A tyrosine sits on a surface loop of 4-hydroxy-4-methyl-2-oxoglutarate aldolase from Bacillaceae, with charged side chains and a few strands nearby. This patch is the target site for a 78-residue minibinder that approaches it with two helices. The structures here are computed rather than measured, so read every effect on binding as a prediction.

Target sequence: MSFHTSQLCDQNDGQIVVAESSLLQYYGNKKAFSGRVVTVKVYEDYGLVKKVIETAEEGSVIVIHGSGSRRSALIGAELAQLSIEKKVSGLIIYGCIRDSEMIKQLDIGVMAIGTIPVLSSCEGSGETDIAFHFASVDWKPGQYVYVDQDGVVVSDEDLLQ

Starting binder: SEALRKHVQAQVKMLSKQAKHVQEDAQEVVRALRRAEESGSGGAKARFVQAVEDFARDSLQLPANIEEFVASVRKALQ

The predicted pose of the binder on its target:
Amino acid sequence: MSFHTSQLCDQNDGQIVVAESSLLQYYGNKKAFSGRVVTVKVYEDYGLVKKVIETAEEGSVIVIHGSGSRRSALIGAELAQLSIEKKVSGLIIYGCIRDSEMIKQLDIGVMAIGTIPVLSSCEGSGETDIAFHFASVDWKPGQYVYVDQDGVVVSDEDLLQ
Amino acid sequence: SEALRKHVQAQVKMLSKQAKHVQEDAQEVVRALRRAEESGSGGAKARFVQAVEDFARDSLQLPANIEEFVASVRKALQ
Repeated sequence: MSFHTSQLCDQNDGQIVVAESSLLQYYGNKKAFSGRVVTVKVYEDYGLVKKVIETAEEGSVIVIHGSGSRRSALIGAELAQLSIEKKVSGLIIYGCIRDSEMIKQLDIGVMAIGTIPVLSSCEGSGETDIAFHFASVDWKPGQYVYVDQDGVVVSDEDLLQ
Repeated sequence: SEALRKHVQAQVKMLSKQAKHVQEDAQEVVRALRRAEESGSGGAKARFVQAVEDFARDSLQLPANIEEFVASVRKALQ
């Protein structure tokens, strides 16, 4: 479905939150993407992120709270490719990625706070399906997120019914 | 409750690992300073500045993550 975040804001006053997304940069080839929010929180450990990608509902946007760490990457080319295989709509990461040149070519939405070449641990620590906060958004599982080149809009309701 | 116990254990584990990294950063500041004093090279001075910036960056992330944890516990106990 096509959308423009500016029109969503105009048409849905009082039902949306606009993220403070200035610290988030676009990395995937898809600059516009949307989906149902699936949440995971980790600290420098990608194991649980991989498990969430493997089991997420098709069309989901996986919102990864990486604790704001810039010390290691949570997503590289392999997990971005797996996300495409699992038909994940996109990834929004409060943390870093690696393999950014390859990810730029992949048909998936990816936003992150930066890049770093060091991969995080794979012990599987963290939590899934919880609420958390970043980018001025209180993220909750089951919300809907809409991303385009103007920004990030979050709602408790599906605005594209 | 079991859900609260699991939440607290997971959050404390993550926060503890983050705090350990901050402590390691602090130790690296002192080591990098010593190397810069011994060498005097531009490279050693640049590494010292980077160590200070890493320590500051990592330290500044921790309060927000702690506040989020506190809020989650308060909400669970309402």

Mutations always belong to the binder, and each mutant is built on, and compared with, the best design so far.

## Proline at position 65

What does Asn65Pro do in the second helix? The predicted effect is negative. Asn65 rests against target Ser67 and hydrogen-bonds to its backbone, whereas proline makes no lasting contact. Binder residues 57, 58 and 68 also lose packing, perhaps because proline distorts the helix.

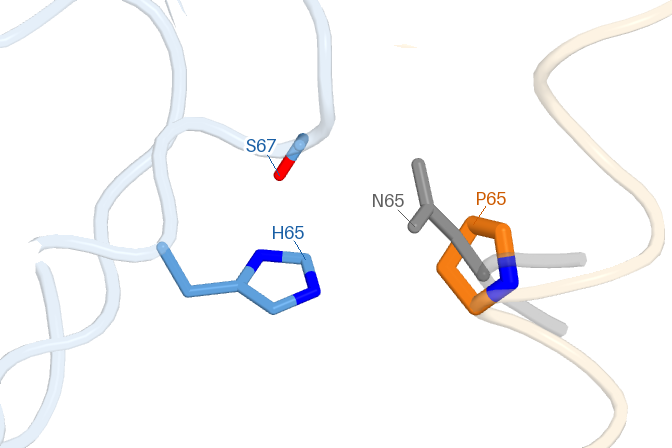
Asn65Pro near target His65 and Ser67, with the old side chain in gray, the new one in orange and target residues in blue. Each close-up shows one of several predicted models, with close polar atoms joined by dashes; only those that persist from model to model count as bonds in the text.

## Positions 12, 56, 58 and 65

How do Val12Leu, Ala56Val, Asp58Arg and Asn65Asp fare together? The mutant scores level with the starting design. Positions 12 and 56 stay off the target. Asp65 pairs with target Lys41, and Arg58 reaches target Tyr43 and Glu44, but the salt bridge from Asp58 to target Arg71 gives way to a meeting of like charges. Gains and losses may cancel.

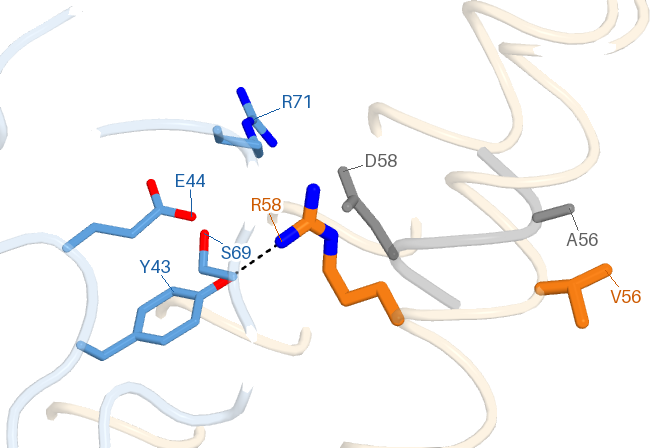
Asp58Arg and Ala56Val, with target Tyr43, Glu44, Ser69 and Arg71.

## Positions 7 and 10

What about His7Tyr with Ala10Ile, in the first helix? The predicted effect is neutral. Tyr7 only grazes target Glu127 and Ile130, and the hydrogen bonds from His7 and Gln11 to Glu127 disappear. The larger Ile10 lies against target Gly126 as well as Glu127, which may compensate.

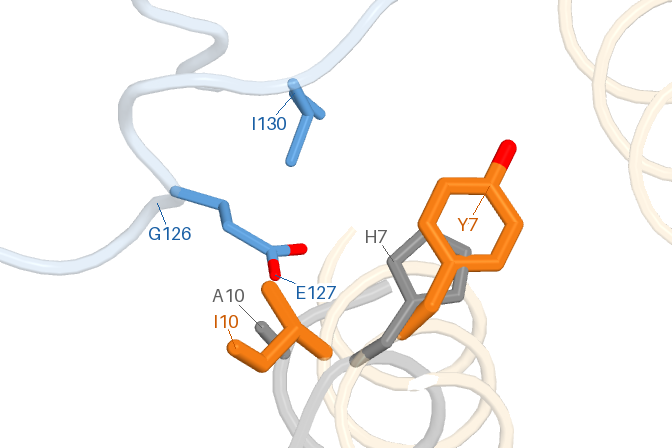
Ala10Ile and His7Tyr beside target Gly126, Glu127 and Ile130.

## Aspartate at position 65

What does Asn65Asp do alone? It is computed to be favorable, and the mutant becomes the best design so far. Aspartate has nearly the shape of asparagine and still hydrogen-bonds to target Ser67, but its charge adds a salt bridge to target Lys41. Binder Gln11 and Glu68 give up their bonds to that lysine, so Asp65 seems to be the better-placed partner.

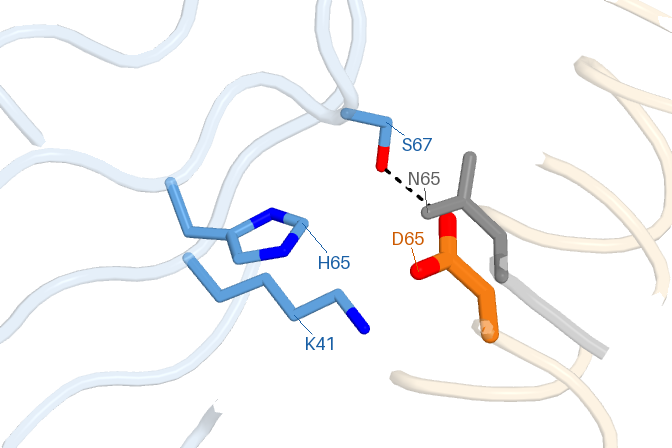
Asn65Asp with target Lys41, His65 and Ser67.

## Glutamine at position 14

How does the interface respond to Met14Gln? The mutant scores below the best design so far. Met14 nestles against target Lys41, Val42, Tyr43 and Gly126. Glutamine keeps only Tyr43 from that set and hydrogen-bonds to target Ser67, which apparently does not repay the lost nonpolar packing.

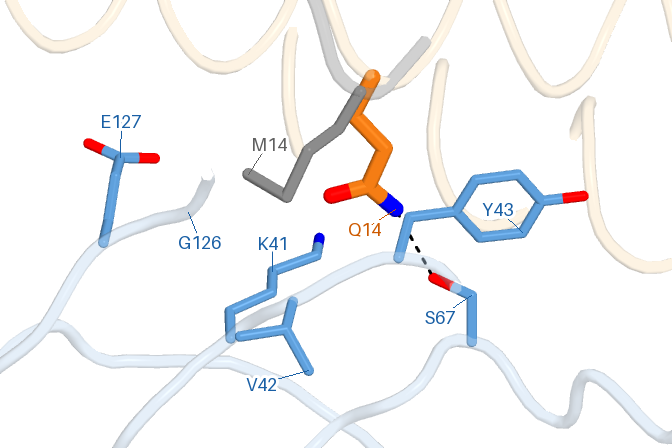
Met14Gln among target Lys41, Val42, Tyr43, Ser67, Gly126 and Glu127.

## Positions 10, 11, 61 and 68

What follows from Ala10Tyr, Gln11Tyr, Gln61Ile and Glu68Asn? The predicted effect is strongly negative, and no reliable binding position emerges. The original residues meet target Glu127 from the first helix, and target Ser67, Tyr94, Phe132 and His133 from the second. With both helices altered, no single mutation can be blamed.

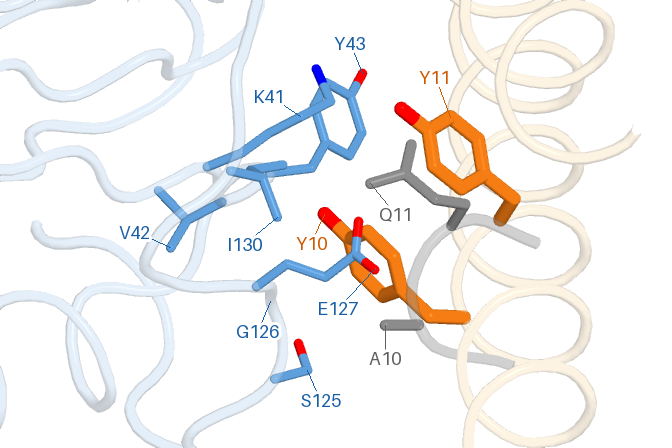
Ala10Tyr and Gln11Tyr, with target Lys41, Tyr43, Gly126, Glu127 and Ile130.

## Positions 25, 61, 65 and 68

And Asp25Glu, Gln61Asp, Asp65Gly and Glu68Leu? This set is computed to be highly unfavorable, with the binder's placement left uncertain. Glycine cannot replace the Asp65 salt bridge to target Lys41, and leucine cannot make the Glu68 hydrogen bond to the backbone of target His133. Either could matter, as could the changes facing target Arg71 and Tyr94.

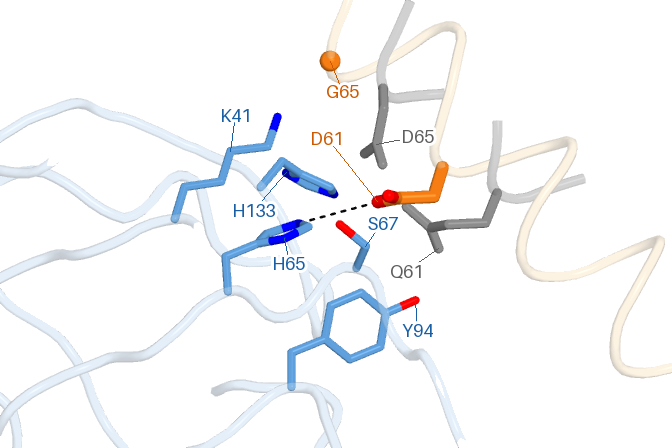
Gln61Asp and Asp65Gly near target Lys41, His65, Ser67, Tyr94 and His133.

## Positions 30, 33, 58 and 63

What comes of Val30Leu, Leu33Gln, Asp58Asn and Pro63Ala? The mutant scores above the best design so far, and all four mutations are carried forward. Contacts do not explain this: Asp58 only brushes target Arg71, and none of the new residues holds on to the target. Removing a proline may steady the second helix, but that change is not tested alone.

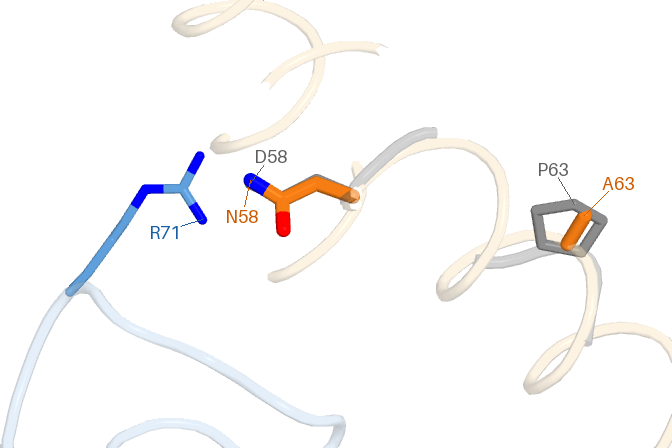
Asp58Asn and Pro63Ala, with target Arg71.

## Positions 13 and 17

How do Lys13Asp and Lys17Met change things? The predicted effect is positive, and both are kept. Asp13 gives up the lysine's contact with target Ser125. Met17 still lies against target Tyr43, without the hydrogen bond Lys17 makes to the backbone of target Glu44. An uncharged chain may suit the aromatic ring better, or the shift in overall charge may help.

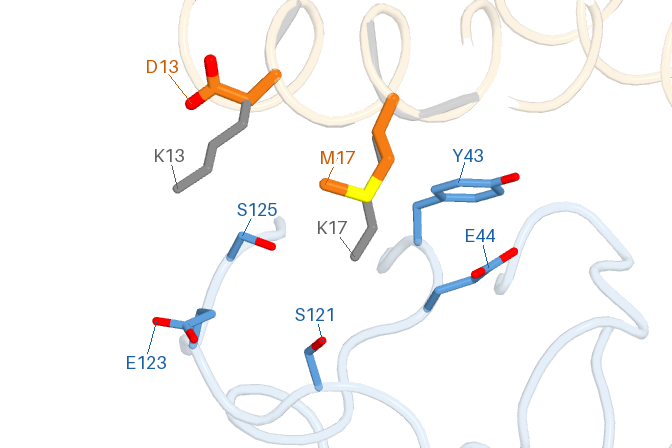
Lys17Met and Lys13Asp, with target Tyr43, Glu44, Glu123 and Ser125.

## Asparagine at position 10

What difference does Ala10Asn make? It is computed to be neutral, so alanine stays. Both residues only skim target Gly126 and Glu127, and the added amide finds no steady partner.

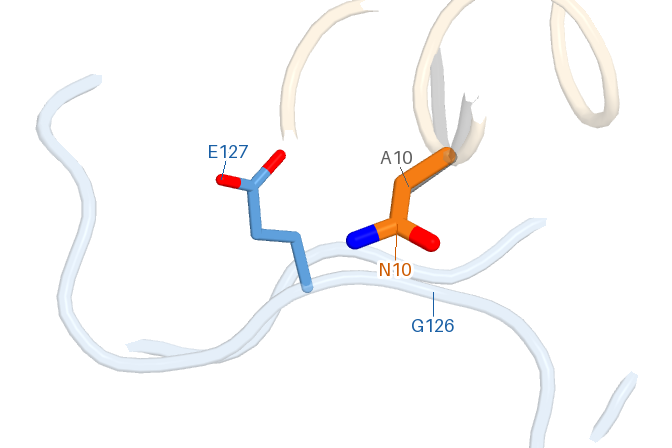
Ala10Asn beside target Gly126 and Glu127.

## Positions 14, 17, 30 and 49

Where do Met14Phe, Met17Lys, Leu30Arg and Val49Gln leave the design? It scores far below the best design so far. Phe14 keeps target Lys41, Val42 and Gly126 but loses Tyr43, which Lys17 still touches. The rigid ring may fit less well than methionine. Positions 30 and 49 are off the interface, though polar residues there could unsettle the binder's own fold.

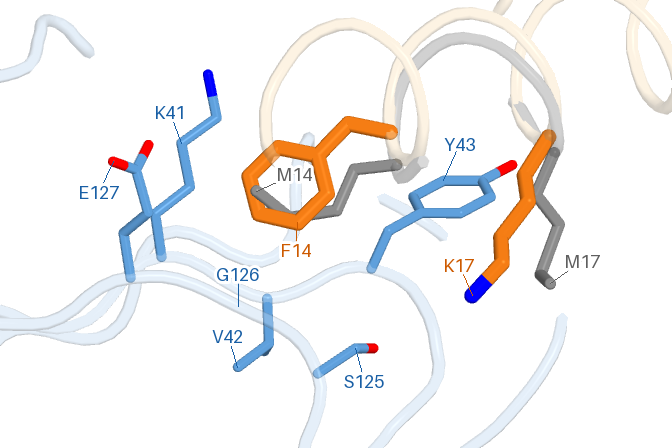
Met14Phe and Met17Lys, with target Lys41, Val42, Tyr43 and Gly126.

## Positions 11, 57, 61 and 65

What happens with Gln11Ile, Arg57Glu, Gln61Arg and Asp65Ser? The predicted effect is sharply negative, and the model cannot place the binder with confidence. Glu57 should in principle relieve the repulsion between Arg57 and target Arg70. However, the set also replaces the side chains bonded to target Glu127, Tyr94 and Lys41, which may outweigh any relief.

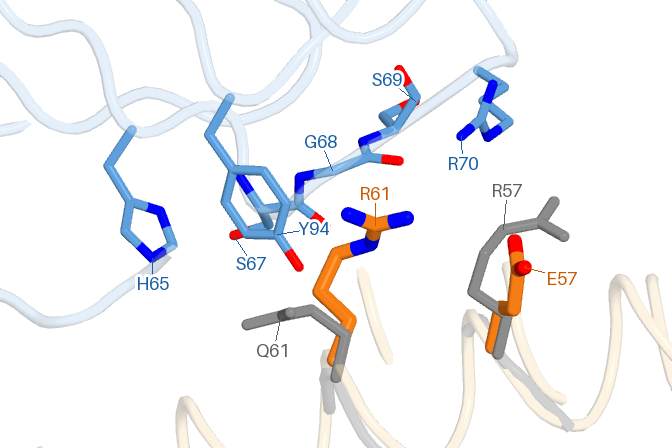
Gln61Arg and Arg57Glu, laid onto the earlier design's pose, with target Ser67, Gly68, Arg70 and Tyr94.

## Positions 18 and 21

How does the pair Gln18Glu and His21Phe do? It is computed to be very unfavorable and yields no trustworthy arrangement of the complex. Gln18 leans on target Tyr43, while His21 both packs against and hydrogen-bonds to target Tyr43 and Arg71. Phenylalanine cannot make those bonds, and Glu18 brings a negative charge toward target Glu44. Either could be responsible.

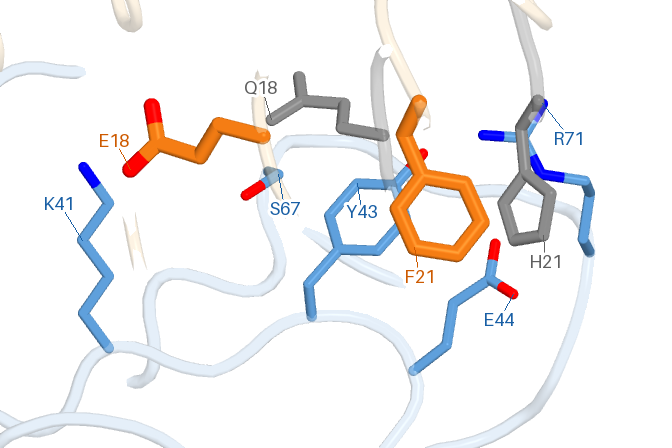
His21Phe and Gln18Glu, with target Tyr43, Glu44 and Arg71.

## Positions 7 and 65

What is the result of His7Tyr with Asp65Glu? The mutant scores well below the best design so far. Tyr7 loses the histidine's hold on target Glu127 and hardly reaches target Ile130. The longer Glu65 keeps the salt bridge to target Lys41 but hydrogen-bonds to target His65 instead of Ser67, and binder Gln61 stops packing against target Tyr94. This pair cannot tell us which change costs more.

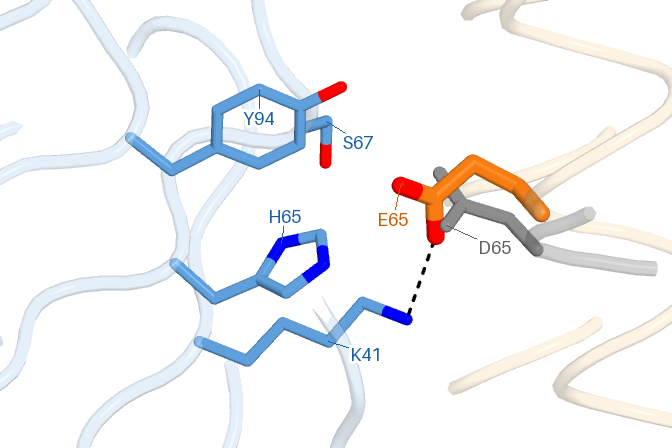
Asp65Glu with target Lys41, His65, Ser67 and Tyr94.

## Histidine at position 11

How does Gln11His compare? The predicted effect is negligible, and glutamine stays. Histidine preserves the hydrogen bond to target Glu127 and adds packing against target Lys41, so either hydrogen-bond donor appears to serve.

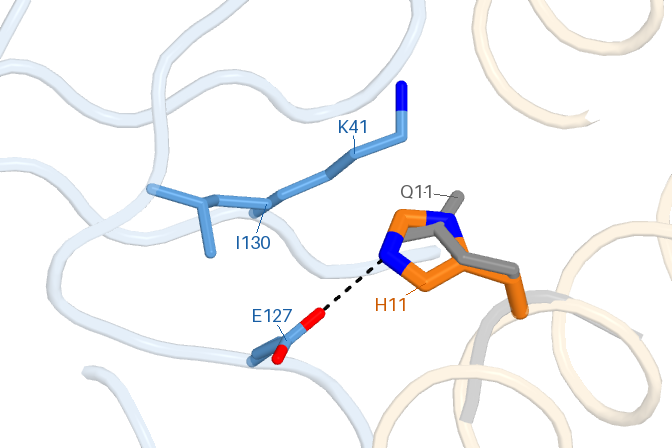
Gln11His with target Lys41, Glu127 and Ile130.

## Positions 14 and 65

What do Met14Ile and Asp65Tyr bring? Together they are computed to be strongly unfavorable. The shorter, branched Ile14 touches target Val42 and Tyr43 but no longer Lys41 or Gly126. Tyr65 rests on Lys41 without a salt bridge, and binder Gln61 shifts from target Ser67 and Tyr94 to target Gly68. Both helices lose contacts, so both mutations are suspect.

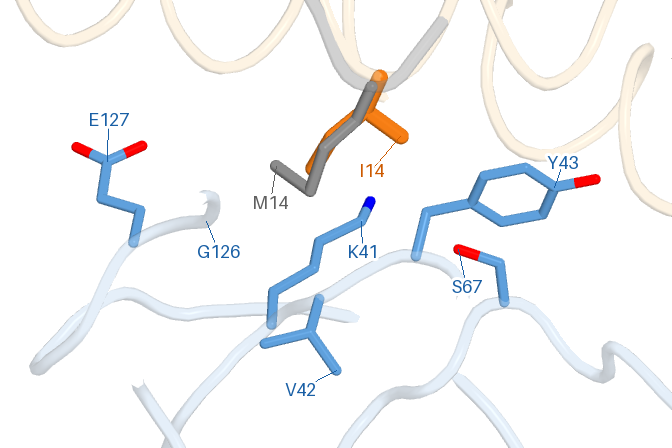
Met14Ile among target Lys41, Val42, Tyr43, Ser67, Gly126 and Glu127.

## Tyrosine at position 7

What does His7Tyr do by itself? The predicted effect is large and negative. Tyrosine packs against target Ile130 instead of bonding to target Glu127, and binder Gln11 loses its bond to that glutamate too. This could account for the result with Asp65Glu. The same bonds vanish at no net cost in the earlier mutant with Ala10Ile, so Ile10 or that different background may cushion the loss.

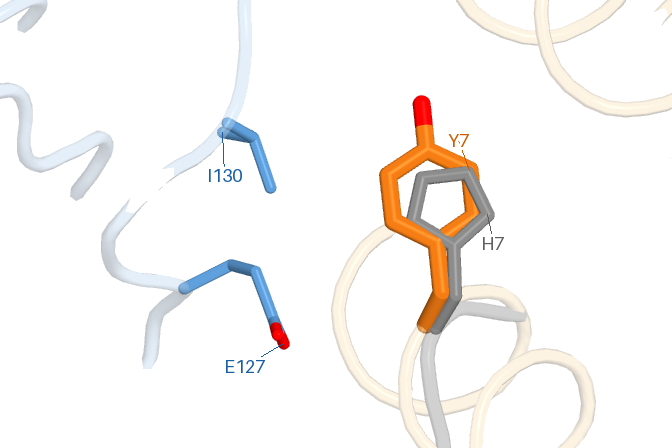
His7Tyr with target Glu127 and Ile130.

## Positions 12, 17, 30 and 58

How do Val12Thr, Met17Lys, Leu30Val and Asn58Asp turn out? The mutant scores below the best design so far. Lys17 stays against target Tyr43 and gains a salt bridge to target Glu123, while the other positions have no lasting target contact before or after. The contacts do not explain the drop, but three of these mutations undo parts of earlier gains.

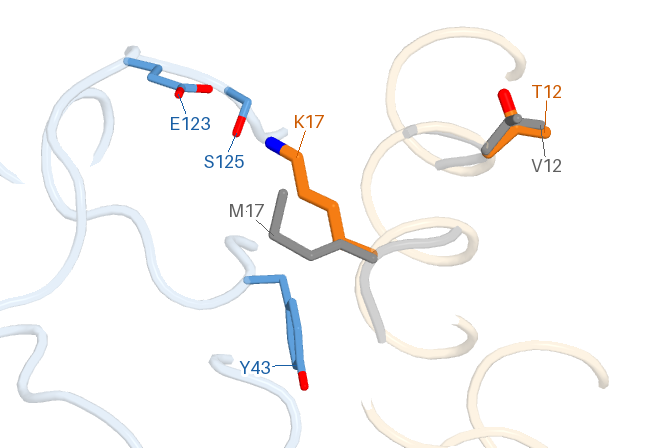
Met17Lys and Val12Thr, with target Tyr43, Glu123 and Ser125.

## Positions 10, 18, 61 and 68

What about Ala10Phe, Gln18Ile, Gln61His and Glu68Leu? They are computed to be highly unfavorable. Phe10 settles against target Gly126 and Glu127, Ile18 keeps target Tyr43, and His61 still bonds to target Tyr94. Leu68, however, retains target Phe132 but loses His133, and binder Met14 lets go of target Val42 and Gly126. The bulky Phe10 may be crowding the methionine out.

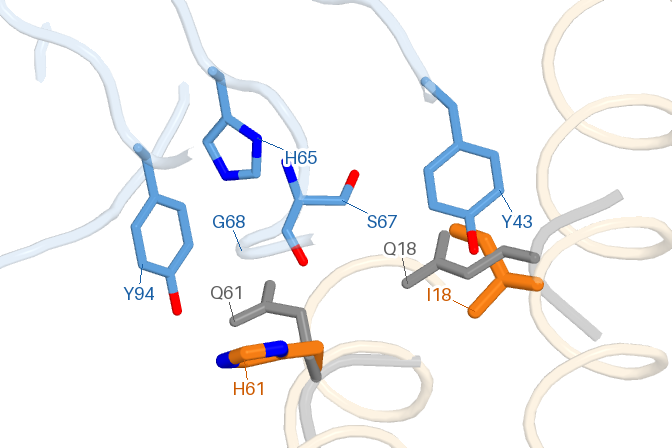
Gln61His and Gln18Ile, with target Tyr43, Ser67, Gly68 and Tyr94.

## What the target wants

The best design overall carries Lys13Asp, Lys17Met, Val30Leu, Leu33Gln, Asp58Asn, Pro63Ala and Asn65Asp. It scores far above the starting design, and its interface is predicted with confidence.

Final binder: SEALRKHVQAQVDMLSMQAKHVQEDAQEVLRAQRRAEESGSGGAKARFVQAVEDFARNSLQLAADIEEFVASVRKALQ

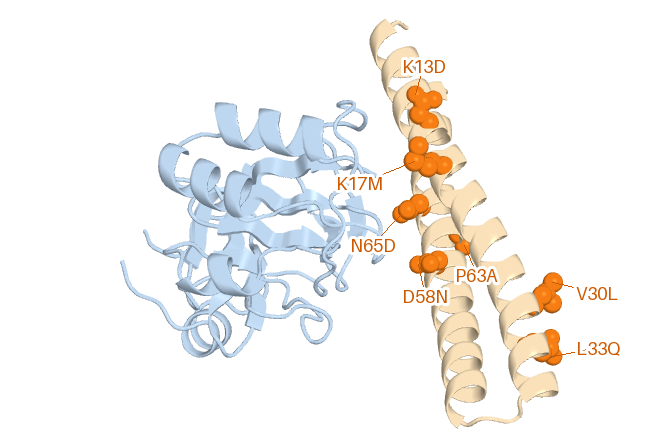
The final complex, with the target in pale blue, the binder in pale orange and side chains that differ from the start as orange spheres.

On the first helix, the predictions favor histidine at position 7 and a donor such as glutamine or histidine at 11, both bonded to target Glu127. Position 14 prefers a long, flexible, nonpolar methionine against target Lys41, Val42, Tyr43 and Gly126. Met17, Gln18 and His21 gather around Tyr43, with His21 and Glu24 engaging target Arg71, although none of these is tested alone.

On the second helix, the clearest predicted preference is aspartate at 65, pairing with target Lys41 and Ser67. Gln61 holds target Tyr94, and Glu68 holds target Phe132 and His133. These two are only ever changed in groups, and every such group scores far lower.

The predictions argue against proline at 65, glutamine at 14, tyrosine alone at 7, and replacing several hydrogen-bonding residues at once. They favor keeping the polar network around Met14 intact, and they do not reliably reward an extra contact or salt bridge.